# Mutational analysis of a minibinder against the ribonuclease P protein

The target is the protein component of ribonuclease P, the enzyme that matures tRNA 5′ ends, from Paenibacillaceae. The binding site is a β-sheet face bearing aromatic and aliphatic side chains, bordered by helices and loops rich in arginine and lysine.

Target sequence: MHRKLRLRKREDFNVVYRYGRSFANSQFVVYWRKRSQRGTFRMGVSASSKLGGAVVRNRLRRMVKEIIRLNAVKLLEDTDLILIVRKPALSLPYKEMEGSILHVLRKAGLLKGSNPNSVNGTPAYQRGNHSNNRSGKKGK

Starting binder, a helical protein of 78 residues: MKSLEEIYLEFFSRMKFAEFKEIAKRMLKDYKEQNGKEGSFKDKEEIKELASIFLDTIEAISGADTDKYLEEFEKFLN

All structures and effects on binding described here are computed predictions, not laboratory measurements. Each design mutates the parent sequence, meaning the best binder so far, and is compared with it.

## Design 1: E49N, I53V, A60M

In binder helix 3, Glu49 pairs with target Arg86, Ile53 contacts target Ala24 and Val29, and Ala60 meets target Ser46 and Ile84. Computationally, the mutant binds far less favorably than the parent sequence. Asn49 loses the salt bridge, Val53 retains only Val29, and Met60 spreads along target Ser46 to Ser48. Disturbed packing may be responsible.

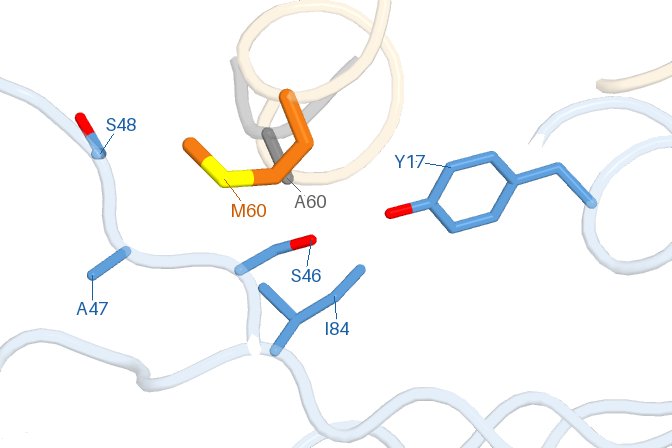
A60M beside target Ser46, Ser48 and Ile84, with the old side chain gray, the new one orange and target residues blue. In every panel, a dashed line is a polar contact in that particular model; the discussion ignores those that don't recur across predictions.

## Design 2: Q34Y, I53D, E59Y

Binder Gln34 contacts target Ser22 and Phe23, Ile53 covers target Ala24 and Val29, and Glu59 engages target Ser48 and Lys50. With these mutations, predicted binding is sharply down. No reliable pose emerges, although placing a carboxylate against a nonpolar patch is plausibly costly.

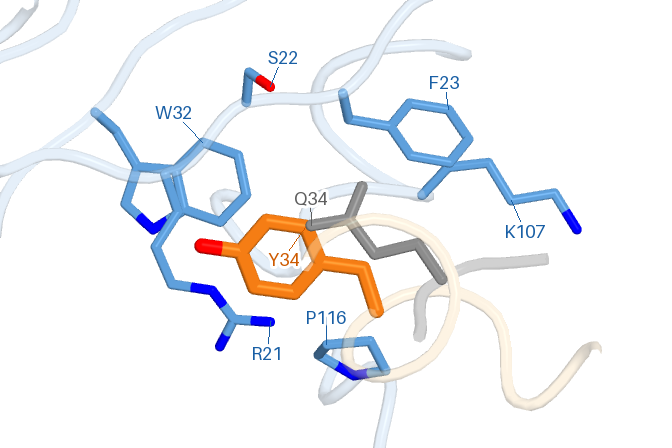
Q34Y overlaid on the parent pose, near target Ser22, Phe23 and Trp32.

## Design 3: M27S

Met27, in binder helix 2, rests against target Tyr31. Once M27S is introduced, the binder is predicted to hold the target more tightly, and this becomes the parent sequence. Ser27 only grazes target Ser22 and Tyr31, while binder Ile23 gains contact with target Arg18 and Tyr31. The smaller side chain may give the helix room to settle.

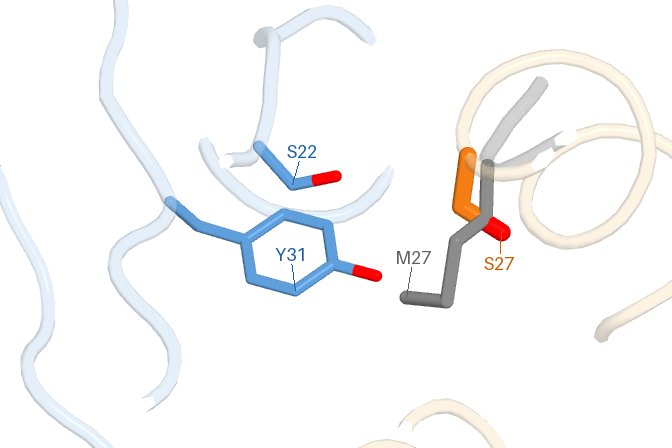
M27S beside target Ser22 and Tyr31.

## Design 4: R26Y, T57W, I61M

Binder Arg26 hydrogen-bonds to the target Arg18 backbone, Thr57 contacts target Tyr31 and Ile84, and Ile61 touches target Tyr17. Following these mutations, modelled binding is greatly reduced. The binder cannot be placed with confidence; tryptophan may be too large for the space threonine fills.

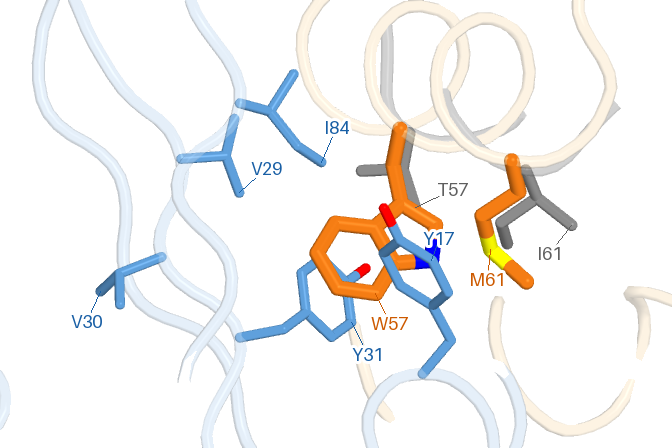
T57W and I61M overlaid on the parent pose, near target Tyr17, Tyr31 and Ile84.

## Design 5: R26K, D30E, D56E

Binder Arg26 bonds to the target Arg18 backbone, Asp30 pairs with target Arg21, and Asp56 with target Lys50 and Arg86. The computed binding compares unfavorably with the parent sequence. Lys26 switches to the backbone of target Tyr17 and Gly20, Glu30 loses its salt bridge, and Glu56 keeps only Arg86. Every charge is conserved, so side-chain geometry probably matters.

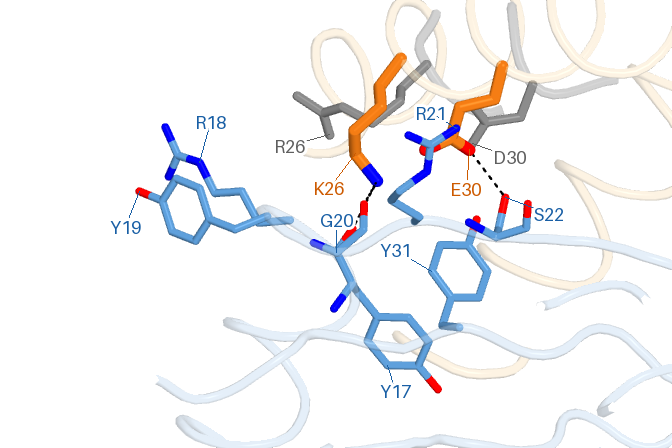
D30E and R26K beside target Tyr17 through Ser22.

## Design 6: I23L, D56L, I61M

Binder Ile23 contacts target Tyr17, Arg18 and Tyr31, Asp56 bridges target Lys50 and Arg86, and Ile61 touches target Tyr17. Predicted binding is down. Leu23 makes only glancing contact, and Leu56 trades salt bridges for packing against target Ile84 and Arg86. These losses apparently outweigh new contacts from binder Met61 and Glu19 to target Arg18.

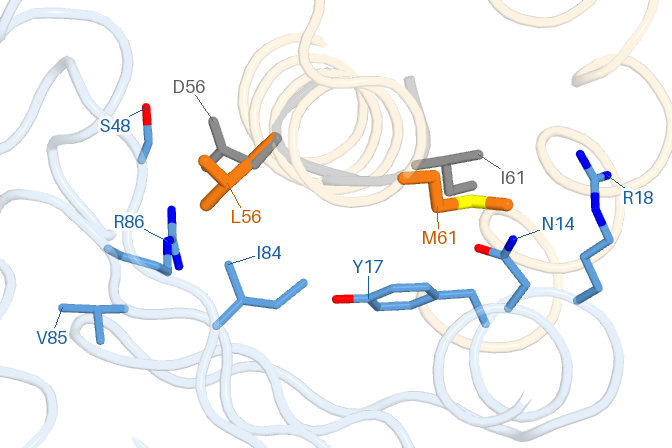
D56L and I61M near target Tyr17, Ile84 and Arg86, with the parent overlaid on the new pose.

## Design 7: E33R, F54W, A60L

Binder Glu33 pairs with target Arg21, Phe54 grazes target Tyr31, and Ala60 sits against target Ile84. Once mutated, the binder is expected to bind much more loosely. Arg33 puts a positive charge beside Arg21, Trp54 adds no contact, and Leu60 extends to target Tyr17 and Ser46. Repulsion and crowding could both contribute.

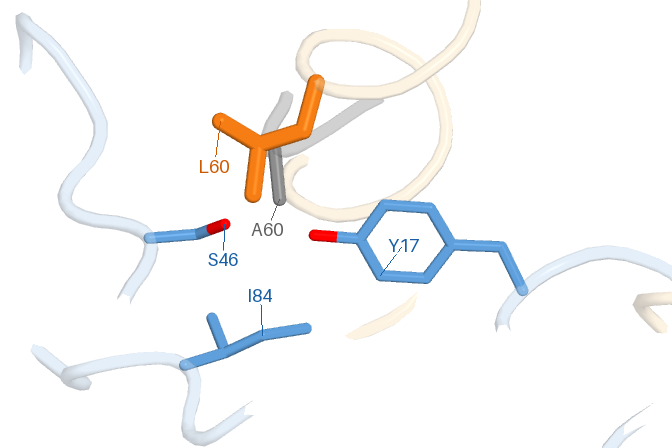
A60L beside target Tyr17, Ser46 and Ile84.

## Design 8: Y31Q

The binder's own Tyr31 has no stable target contact. Following Y31Q, predicted binding is essentially unaltered, and the mutation is not retained. Gln31 contacts target Phe23 and hydrogen-bonds to the target Ala24 backbone, a gain perhaps offset by binder Asp56 losing its bridge to target Lys50.

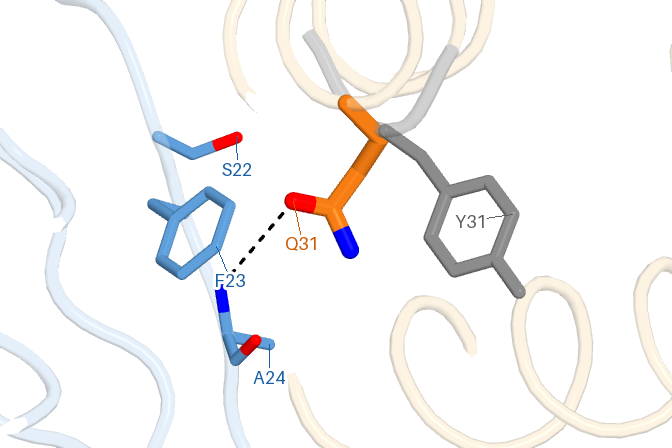
Y31Q beside target Phe23 and Ala24.

## Design 9: S27K, E49D, I61E

Binder Ser27 lies near target Ser22 and Tyr31, Glu49 pairs with target Arg86, and Ile61 contacts target Tyr17. Computationally, this design binds far less favorably than the parent sequence. Its pose is uncertain, but long charged side chains may fit poorly beside the two tyrosines.

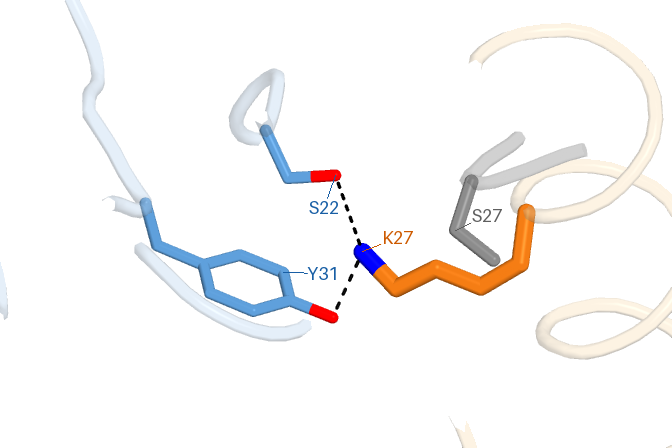
S27K beside target Ser22 and Tyr31.

## Design 10: D30S

Binder Asp30 forms a salt bridge with target Arg21 and hydrogen-bonds to the target Ser22 backbone. With D30S, modelled binding is down. Ser30 preserves the backbone bond but gives up Arg21, a loss that seems to go uncompensated in this parent sequence.

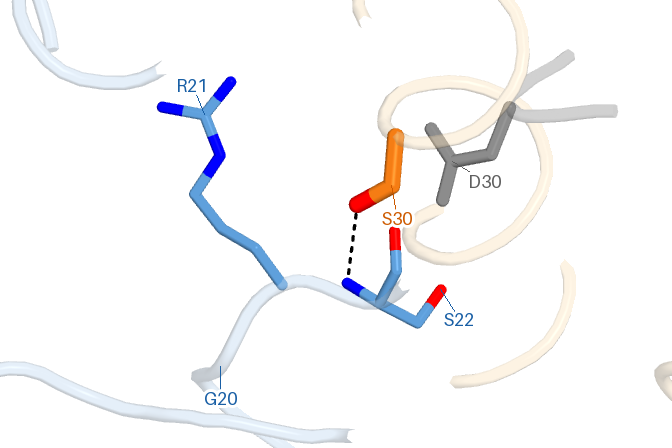
D30S beside target Arg21 and Ser22.

## Design 11: E19W, Q34L, I61F

Binder Glu19 grazes target Arg18, Gln34 contacts target Phe23, and Ile61 touches target Tyr17. With all three replaced, the binder is predicted to bind more loosely. Trp19 lies against Arg18, Leu34 adds target Trp32, and Phe61 adds target Asn14. These extra contacts do not explain the decline.

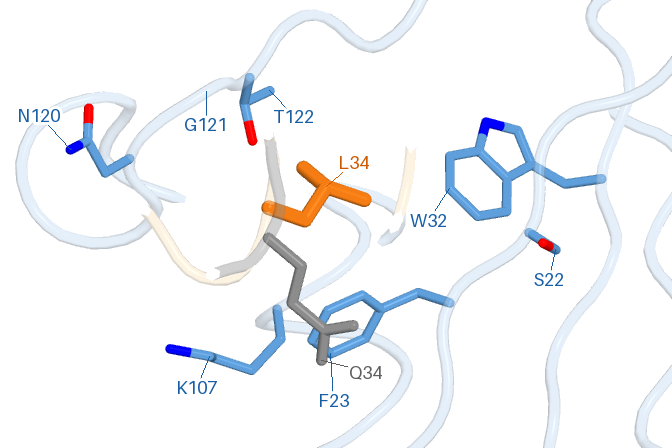
Q34L near target Phe23 and Trp32, with the parent overlaid on the new pose.

## Design 12: E59F

Binder Glu59 hydrogen-bonds to target Ser48 and pairs with target Lys50. Following E59F, computed binding is reduced. Phe59 touches both residues but can form neither polar interaction, suggesting that packing alone is a poor substitute here.

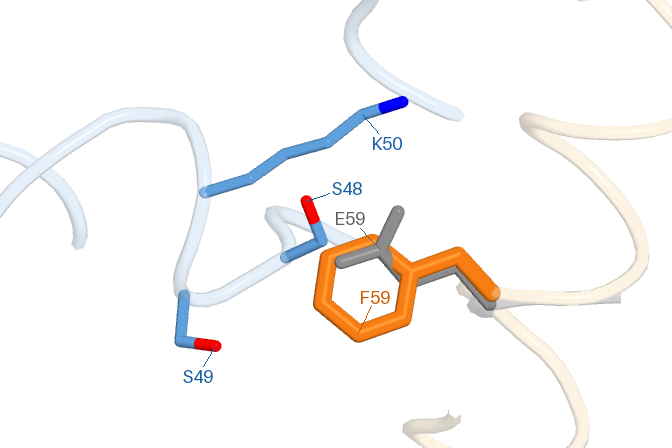
E59F beside target Ser48 and Lys50.

## Design 13: Y31Q, N35G, E49M

Binder Tyr31 and Asn35 lack stable target contacts, while Glu49 pairs with target Arg86. Predicted binding compares favorably with the parent sequence, and all three mutations are carried forward. Gln31 contacts target Phe23 and Ala24, bonding to the latter's backbone. Gly35 skims target Phe23 and Lys107, and Met49 makes no lasting contact. Y31Q alone is neutral, so the gain presumably involves one or both of the other mutations.

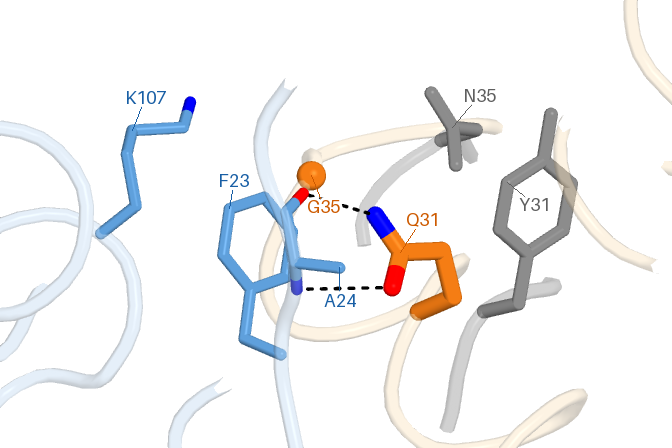
Y31Q and N35G beside target Phe23, Ala24 and Lys107.

## Design 14: G35Y

Binder Gly35 lightly touches target Phe23 and Lys107. With G35Y, predicted binding is down against the new parent sequence. Tyr35 rests on Phe23 and bonds to the target Ala24 backbone, so the contacts leave the loss unexplained.

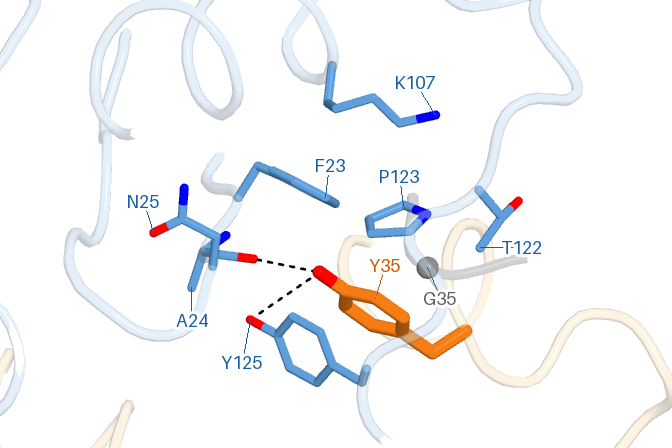
G35Y beside target Phe23, Ala24 and Lys107.

## Design 15: Q34L

Binder Gln34 now lies against target Phe23 and Trp32. With leucine in place, the binder is expected to bind about as before, and the parent sequence stands. Leu34 keeps both contacts and its backbone bonds to target Lys107; either side chain apparently suits these rings.

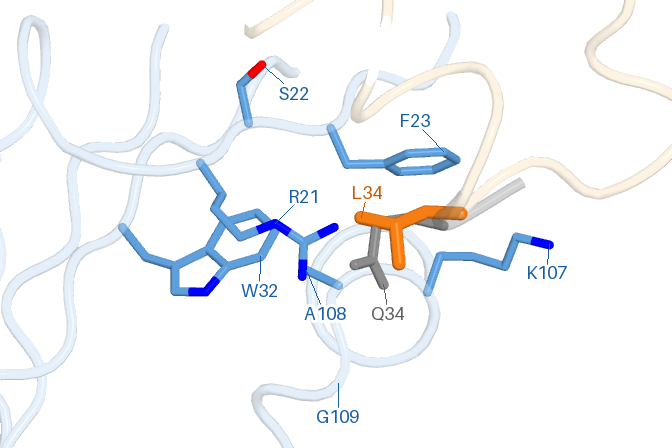
Q34L beside target Phe23, Trp32 and Lys107.

## Design 16: S27Q, Q31Y, A64E

Binder Ser27 grazes target Ser22 and Tyr31, Gln31 engages target Phe23 and Ala24, and loop residue Ala64 has no stable partner. Following these mutations, modelled binding is strongly reduced. Gln27 and Glu64 gain nothing, and the restored tyrosine loses the glutamine's contacts. That loss, or renewed bulk at position 27, may contribute.

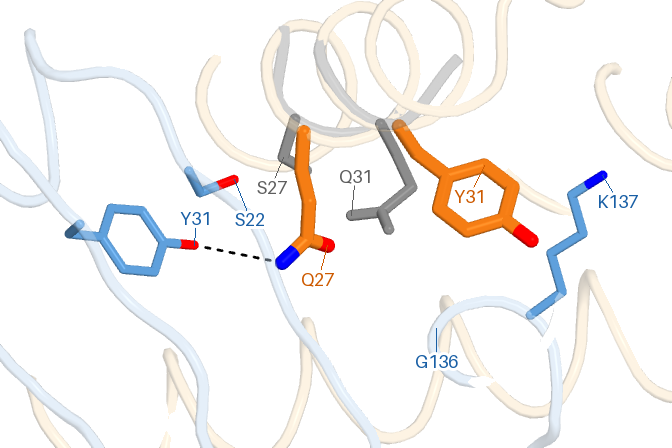
Q31Y and S27Q near target Ser22 and Tyr31, with the parent overlaid on the new pose.

## Design 17: D30S

Binder Asp30 still engages target Arg21 and the Ser22 backbone. Computationally, the mutant binds comparably to the parent sequence, which is kept. Ser30 lacks the salt bridge but stays against Arg21, while binder Gln34 gains hydrogen bonds to target Arg21 and the backbone of target Lys107 and Ala108. This may supply the compensation missing in design 10.

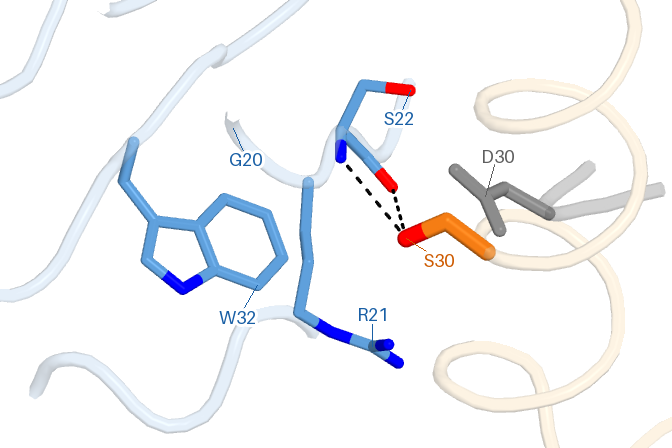
D30S beside target Arg21, Ser22 and Trp32.

## Design 18: I53Q, E59Y, I61E

Binder Ile53 contacts target Ala24, Val29 and Arg86, Glu59 engages target Ser48 and Lys50, and Ile61 touches target Tyr17. Predicted binding is sharply down. The pose shifts, Gln53 loses Val29, Tyr59 and Glu61 scarcely reach the target, and binder Asp67 loses its bridge to Lys50. Weakening nonpolar packing and charge pairing together probably unseats helix 3.

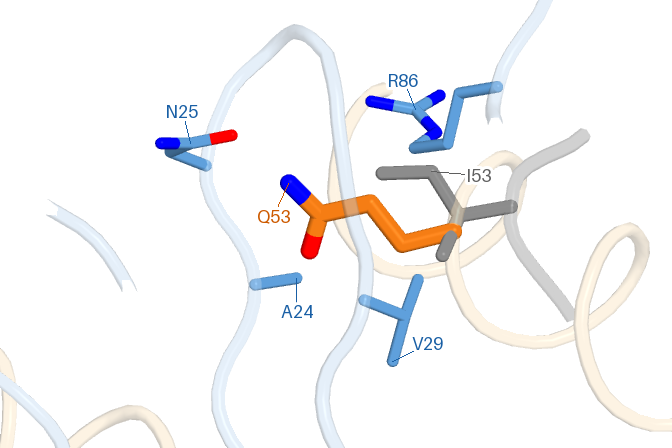
I53Q beside target Ala24, Val29 and Arg86.

## Final sequence and target preferences

The best binder is design 13, which carries M27S, Y31Q, N35G and E49M and is predicted to bind far better than the starting sequence.

Final sequence: MKSLEEIYLEFFSRMKFAEFKEIAKRSLKDQKEQGGKEGSFKDKEEIKMLASIFLDTIEAISGADTDKYLEEFEKFLN

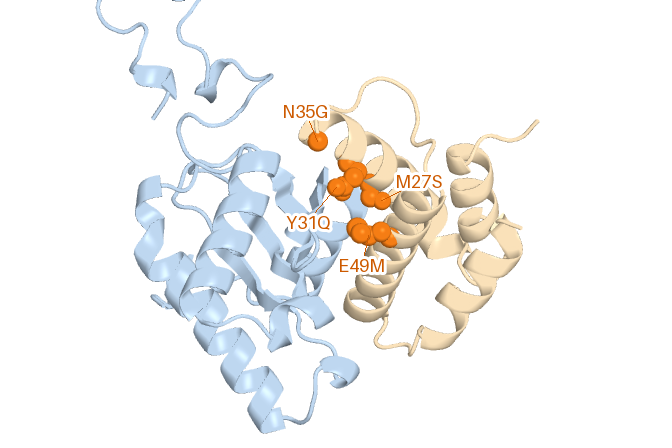
The final complex, with the target pale blue, the binder pale orange and side chains that differ from the start as orange spheres.

The predictions favor compact packing across the center of the site. Binder Ile23, Ile53, Thr57, Ala60 and Ile61 cover target Tyr17, Ala24, Val29, Tyr31 and Ile84, with a small serine nearby at binder position 27. Designs that add bulk or charge here fare worse, although always with several mutations at once.

Around this center, they favor acidic side chains facing the target's basic ones: binder Asp30 and Glu33 at target Arg21, Asp56 at target Arg86, and Glu59 and Asp67 at target Lys50. The bridge from binder Glu49 appears dispensable, and the value of Asp30 depends on its neighbors. Binder Arg26, Asp30 and Gln31 also hydrogen-bond to the target backbone, while position 34 accepts glutamine or leucine.

The predictions argue against an aromatic ring at binder position 35 or 59 and, less directly, a positive charge facing target Arg21. Overall, they favor side chains of fitting size and polarity over larger ones that merely add contacts.